The target is a type II toxin-antitoxin system PemK/MazF family toxin from Paenibacillaceae.

Here is its sequence: MSSNDSTRKAEAAKRKLEAQRRDAKHGEFFFAKYAAIGQPERQAPVFVVVDSDRLDVVVCSCTTSPGRGGFDITVTLKKPTTIRTNKLYTISRDQLLFKIPQTATPDEYAAIMSKLKEAIHVV

And here is the minibinder we start from: SALRRFFRFLYRALTPEEQRRLRDFLPEARRHYEWGPDKDALREDIMFFILENLEAWSRAMAAYARANGLDPEKNFDPLFERAADSIKEVVLSN

Structure prediction before any mutation:
């Protein structure tokens, strides 16, 4: 009986996070758990690119380090965040940890999409 | 300080592996706090973490209750909430 109230609150928190993961859409940022090829698993920001599948998303990796390559776009979120538009990963929606509530400005988004189109040879 | 002593009691009642899970969780919770706008998100993460590890945390809370002359079942909810508050303080204190 007494465990029902605290457990219900904790279950509500779980469902909120699960809904964020399930509802992830193109253009949103998340902190995600993933491993680059040959590297240990890490947690870092990602930019959601493909959201058309129920179980998986395709994301661009992000870093809080300054951009160095011609495919890097820096946006202002909670911290300056660099999207590597040529570093694409398919990950499970369950690997999305939480939604970053800030989004790219229209100009930043346009820059991201321009470089992403270039990276994947969209004509 | 009383909340810190409460946390230390619970922490000591955890196994080394259970302590490791908490230590791995703390920086994850901190990142969510730093990147999210919602003050409640941290406490929600912590309550979910406790739920995911309920056997360990309920055992620790029951040990605390018995050591303090409290019925573990009757005091489950207030101890659960206090456990969450104590972990939150640790996350925010670095």
């Amino acid at each position: 009986m007494s465990s029902n109230d605290s457990t219900r609150k904790a279950e509500a928190a779980k469902r909120k996070l699960e809904a964020q993961r399930r509802d992830a859409k193109h253009g949103e940022f998340f902190f995600a758990k993933y491993a680059a090829i040959g590297q240990p698993e890490r947690q870092a920001p990602v930019f959601v690119v493909v959201d058309s599948d129920r179980l998986d998303v395709v994301v661009c990796s992000c870093t809080t380090s300054p951009g160095r390559g011609g495919f890097d776009i820096t946006v202002t979120l909670k911290k300056p965040t660099t999207i590597r538009t040529n570093k694409l990963y398919t990950i499970s929606r369950d690997q999305l940890l939480f939604k970053i509530p800030q989004t790219a400005t229209p100009d930043e988004y346009a820059a991201i999409m321009s470089k992403l189109k270039e990276a994947i040879h969209v004509v | 300080s009383a909340l810190r002593r409460f946390f230390r009691f619970l922490y000591r009642a955890l196994t080394p592996e259970e302590q490791r899970r908490l230590r791995d969780f703390l920086p994850e919770a901190r990142r969510h706090y730093e990147w999210g706008p919602d003050k409640d998100a941290l406490r929600e993460d912590i309550m979910f973490f406790i739920l995911e590890n309920l056997e360990a945390w309920s055992r620790a809370m029951a040990a605390y209750a018995r050591a303090n002359g409290l019925d573990p079942e009757k005091n489950f909810d207030p101890l659960f909430e206090r456990a969450a508050d104590s972990i939150k303080e640790v996350v925010l204190s670095n």

Every structure and every effect on binding I describe comes from a calculation, not from an experiment.

Our first mutant changes F to L at position 80, in the binder's fifth helix, and computed binding goes down. In the starting design, the phenylalanine ring rests against S6 of the target. The mutant can't be placed reliably on the target, so we can only infer that leucine, though also hydrophobic, is a poor substitute for a flat ring. The starting sequence remains our working design.

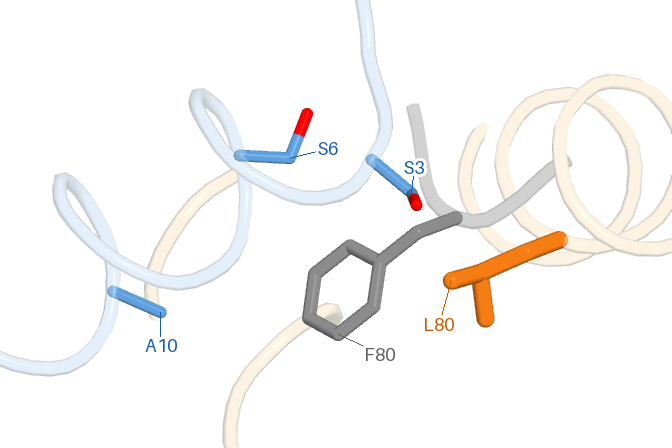
Here is F to L at position 80, with the old side chain in gray, the new one in orange, and target residues S3, S6 and A10 in blue. The close-ups each come from a single predicted structure, whose polar contacts are dashed; the text goes by what most predictions agree on, which may be fewer bonds.

Next come two mutations together, H to F at position 32 and M to N at position 47. The modelled interface deteriorates sharply. The binder's H32, in helix 2, lies against target F98, while its M47, in helix 3, reaches across target S6, K9 and A10. A short, polar asparagine may cover that surface poorly, but there is no dependable model of this complex, and we can't divide the blame.

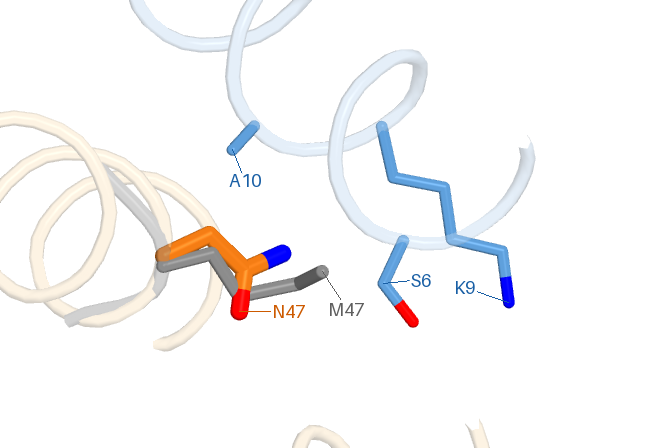
M to N at position 47 is laid onto the working design's pose, beside target S6, K9 and A10.

Now take D to W at position 38, in a loop, with D to Q at position 77, in helix 5. This pair is strongly disfavored by the calculation. The binder's D38 forms a salt bridge with target K16. Its D77 sits near the like charge of target D5, but also makes hydrogen bonds with target S6. Disturbing either the salt bridge or those bonds could be costly, though the mutant's own contacts are too uncertain to tell us.

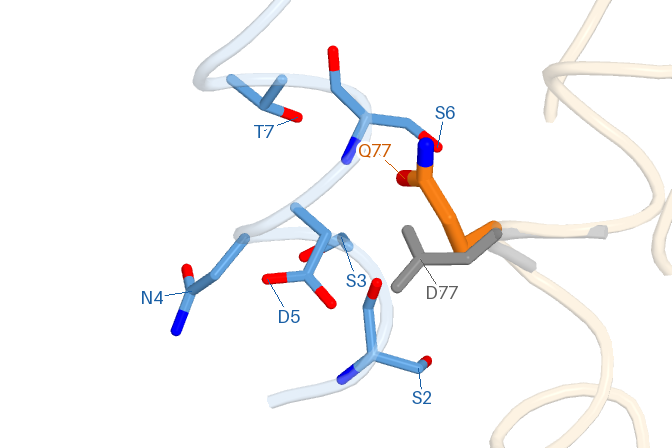
D to Q at position 77 is overlaid on the working design's pose, with target residues S2 through T7.

Changing E to V at position 44, in helix 3, is expected to reduce affinity. The glutamate touches target A13 and pairs its charge with target K16. We have no trustworthy placement for the mutant, but valine cannot form a salt bridge, which is a plausible reason for the loss.

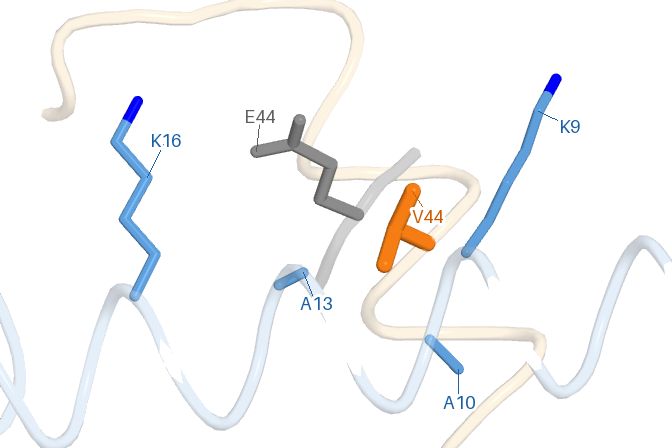
E to V at position 44 appears with target K9, A10, A13 and K16.

What about E to S at position 81, in helix 5? It is computed to be unfavorable. This glutamate makes a salt bridge with target K9, and serine has neither its charge nor its reach. With the mutant's binding mode unresolved, we can't say which matters more.

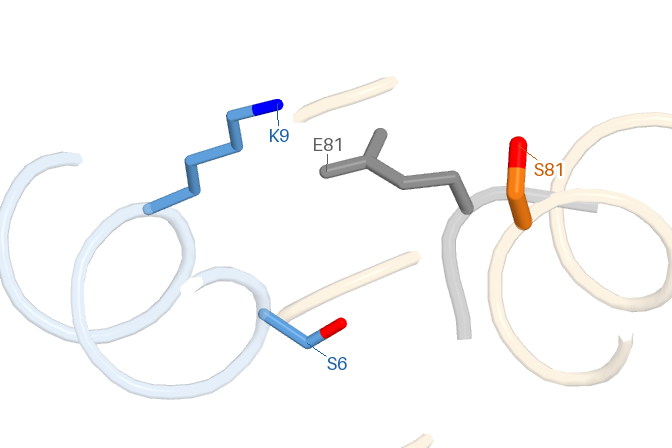
E to S at position 81 is shown next to target S6 and K9.

The next mutant combines E to W at position 34, in helix 2, with E to L at position 44. Computed binding goes down steeply. The binder's E34 only grazes target K78 and K79, whereas its E44 holds the salt bridge to target K16. Losing that bridge fits what we saw with valine, but the bulky tryptophan may add its own cost, and the predicted complex is too uncertain to separate them.

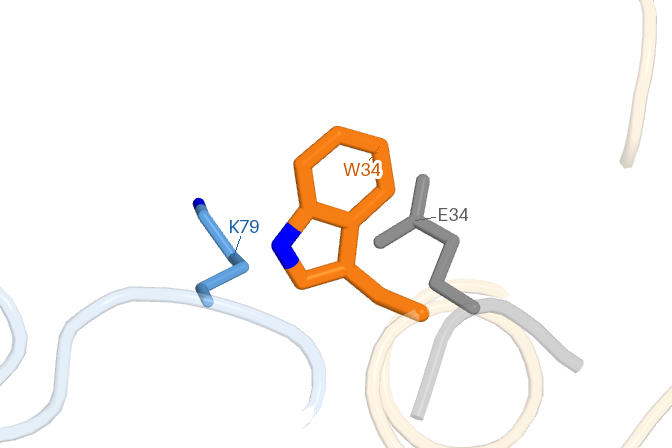
E to W at position 34 is drawn with target K79.

With F to D at position 48, in helix 3, the modelled interface deteriorates badly. The phenylalanine leans on target K14 and L17. Where the aspartate would sit is unclear. Remember, though, that lysine has a long hydrocarbon stem, so this patch probably offers a greasy surface that suits a small, charged group poorly.

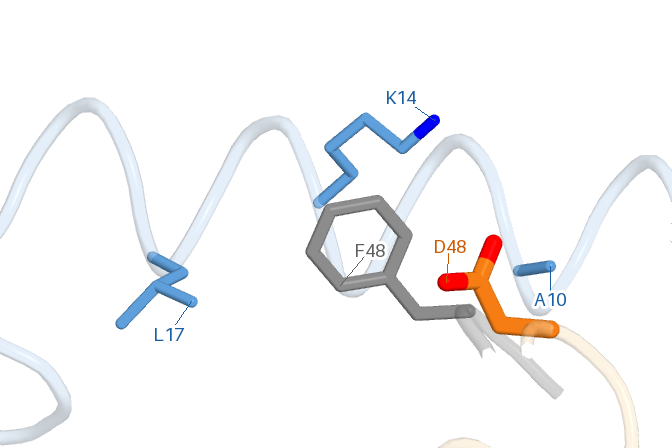
Here we see F to D at position 48 with target A10, K14 and L17.

Now we change G to T at position 36, in the loop after helix 2. The calculation strongly favors it, and this becomes the working design. Glycine hardly reaches target P101, while threonine settles against it. Nearby, binder P37 gives up its contact with that proline, and binder D38 loses its salt bridge to target K16. Farther off, binder E81 replaces D77 as the acid close to target D5. Threonine may help by filling space and restricting a flexible loop, although these mixed changes don't fully explain so large a gain.

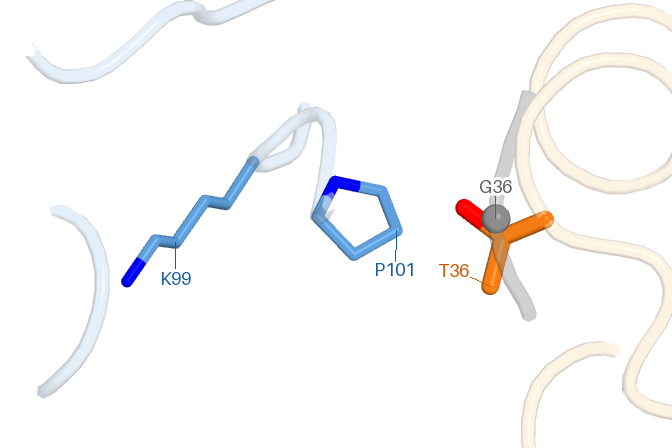
G to T at position 36 is shown with target K99 and P101.

On that background, E to I at position 28, in helix 2, is expected to enhance affinity. The glutamate touches target Q43 and makes a hydrogen bond to it. Isoleucine gives up the bond, stays against Q43, and also reaches target L97 and F98. Binder E81 is also no longer close to target D5. Hydrophobic contact with these strands seems worth more than the hydrogen bond, and we carry the mutation forward.

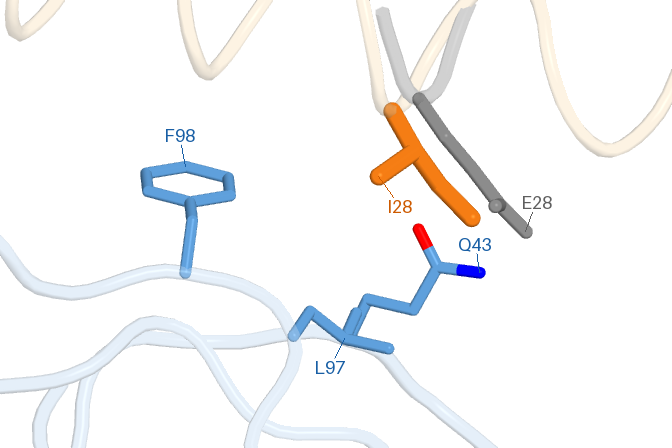
E to I at position 28 appears beside target Q43, L97 and F98.

Next is F to E at position 76, in helix 5, which is computed to be highly unfavorable. The phenylalanine lies against target N4. The glutamate touches target S3 instead, and binder E81 is again near the negative charge of target D5. Losing the ring may unsettle how this helix sits, so we keep the phenylalanine.

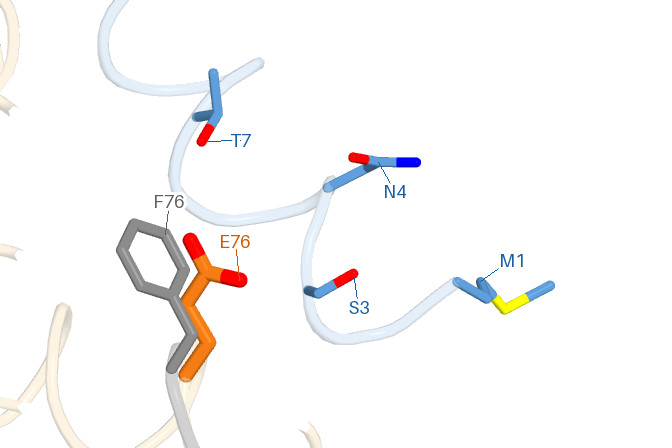
F to E at position 76 is drawn with target M1, S3, N4 and T7.

When we change H to V at position 32, computed binding drops a long way. The histidine contacts target F98, and the mutant yields no reliable bound arrangement. This time the mutation stands alone, so position 32 itself matters. Perhaps a short, branched valine can't reproduce the fit of histidine's polar ring.

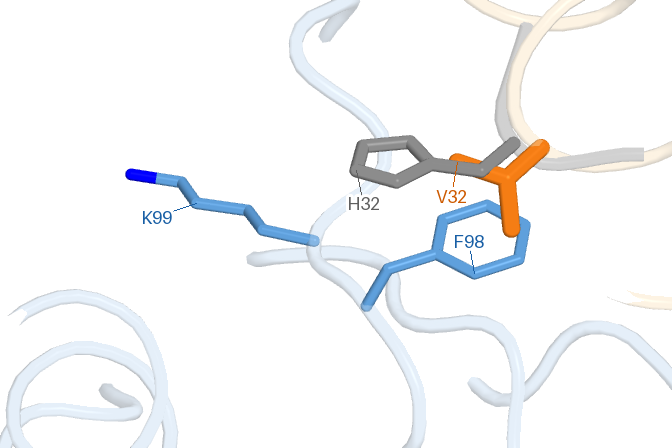
H to V at position 32 is laid onto the working design's pose, near target F98 and K99.

We return to helix 3 for F to V at position 48. The modelled interface improves, and valine joins the working design. Where phenylalanine meets target K14 and L17, valine meets A13 and K14. Binder E52 now touches target K14 too, although binder R43 comes near the like charge of target K9. Set beside the aspartate result, this suggests that the position needs a nonpolar side chain, and that a compact one lets the helices fit together better.

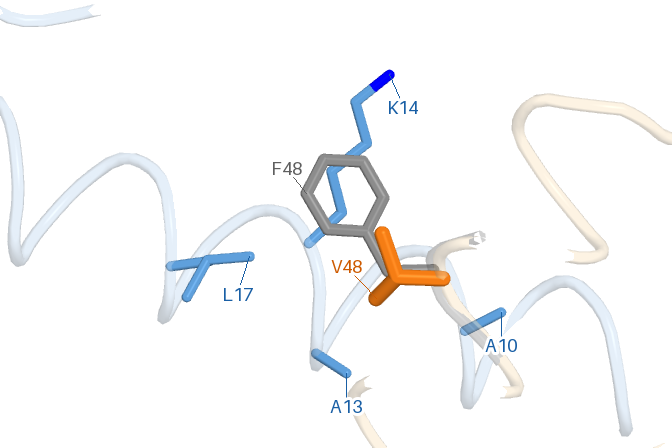
F to V at position 48 is shown among target A10, A13, K14 and L17.

Changing E to L at position 81 leaves computed binding about the same, so the glutamate stays. Leucine loses the salt bridge to target K9 and the hydrogen bond to target S6, but rests against that serine. Target K9 also loses its contact with binder M47 and its repulsive neighbor, binder R43. These effects may cancel. Since serine was disfavored here, admittedly in an earlier background, side-chain size may count as well as charge.

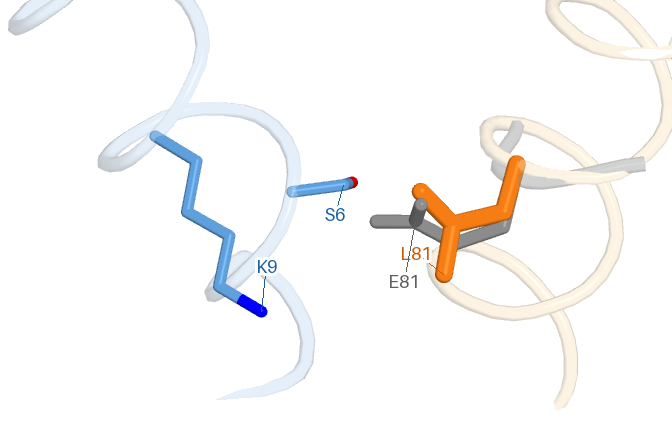
E to L at position 81 appears with target S6 and K9.

Now consider F to N at position 80, which is disfavored by the calculation. The ring's contact with target S6 goes, and asparagine finds no lasting partner on the target. The backbone-mediated hydrogen bonds between binder D77 and target S6 go too, as does the contact of binder M47 with target K9. The ring seems to support its neighbors.

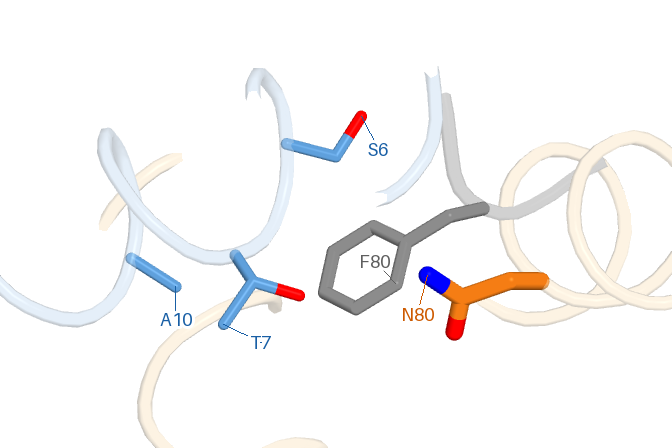
Here is F to N at position 80, with target S6, T7 and A10.

The mutation F to S at position 80 is expected to reduce affinity as well. Serine makes no consistent contact with the target, and binder D77 loses those same hydrogen bonds. Binder L79 comes to lie against target S6 and T7, but that apparently doesn't make up for the missing ring.

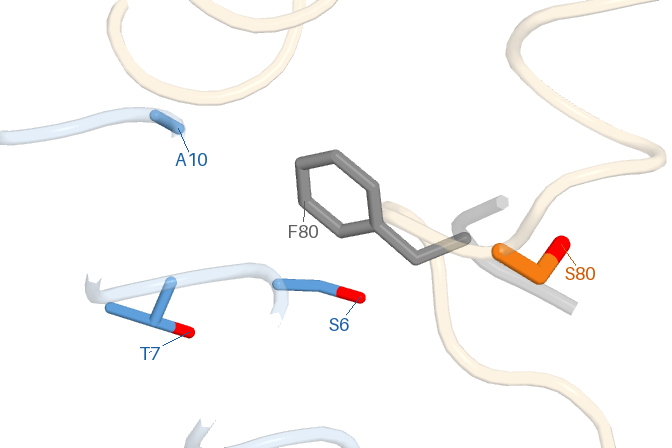
F to S at position 80 is drawn beside target S6, T7 and A10.

Our next mutant pairs R to Q at position 31, in helix 2, with D to F at position 45, in helix 3. Computed binding goes up, and both enter the working design. Glutamine keeps the arginine's contacts with the target's F31 and F98 without placing a positive charge near target K79. At position 45, the aspartate has no stable target partner, while phenylalanine nestles against target L17 and F98. Binder E44 loses its contact with target A13. Less repulsion and more hydrophobic contact could both help, and we can't credit either mutation alone.

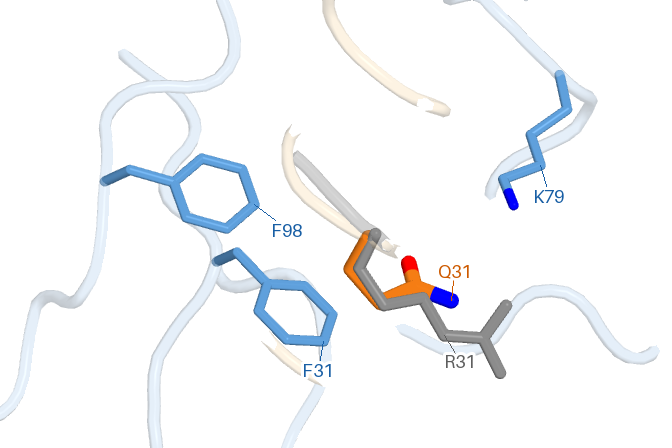
R to Q at position 31 is shown with the target's F31, K79 and F98.

Then we combine L to H at position 51, in helix 3, with F to H at position 80. The calculation finds essentially no difference, so neither is kept. Leucine 51 touches target A10, E11 and K14, and its replacement keeps only A10 and E11. Histidine 80 stays against target S6 and adds a hydrogen bond to it, while binder E81 loses its own. That fits a preference for a ring at position 80, though one mutation could be masking the other.

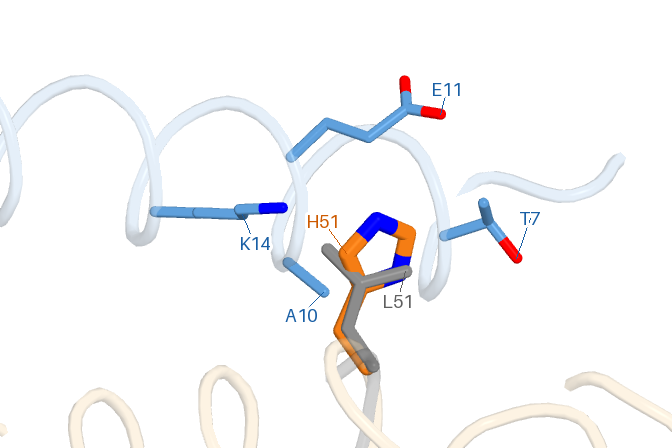
L to H at position 51 appears with target T7, A10, E11 and K14.

So the best design overall carries E to I at position 28, R to Q at position 31, G to T at position 36, D to F at position 45 and F to V at position 48. It is predicted to bind far better than the start, and its interface is modelled with confidence.

Here is its sequence: SALRRFFRFLYRALTPEEQRRLRDFLPIARQHYEWTPDKDALREFIMVFILENLEAWSRAMAAYARANGLDPEKNFDPLFERAADSIKEVVLSN

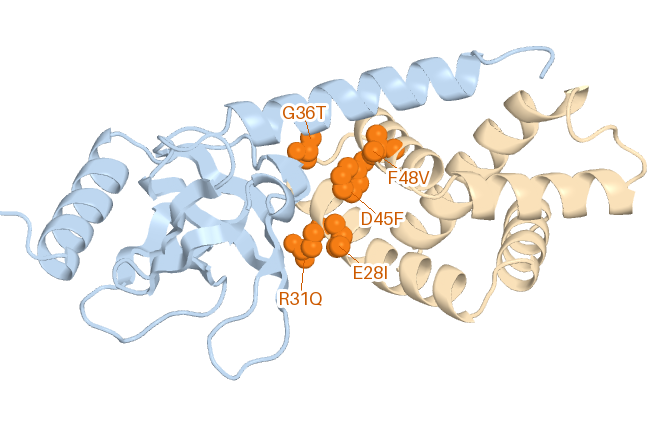
This is the whole final complex, with the target in pale blue, the binder in pale orange, and the side chains that differ from the start as orange spheres.

What, then, does this target want from a binder? The predictions favor covering the hydrophobic surface around target F98. In the best design, binder Q31, H32, W35 and F45 surround it, with isoleucine at position 28 against neighboring target L97. The tryptophan also reaches target P45, L77 through K79, and I100, though no mutant tests it. In the adjoining binder loop, threonine is much preferred to glycine at position 36.

Along the target's helix, the predictions favor a compact nonpolar side chain at binder position 48, flanked by M47 and L51, and a glutamate at position 44 to pair with target K16. Near target S6, they favor rings at binder positions 76 and 80, with the hydrogen bonding of D77 preserved, while position 81 accepts glutamate or leucine.

Finally, the calculations advise against acids at binder positions 48 and 76, valine at 32 or 44, serine at 81, and trading the ring at 80 for leucine or a small polar side chain.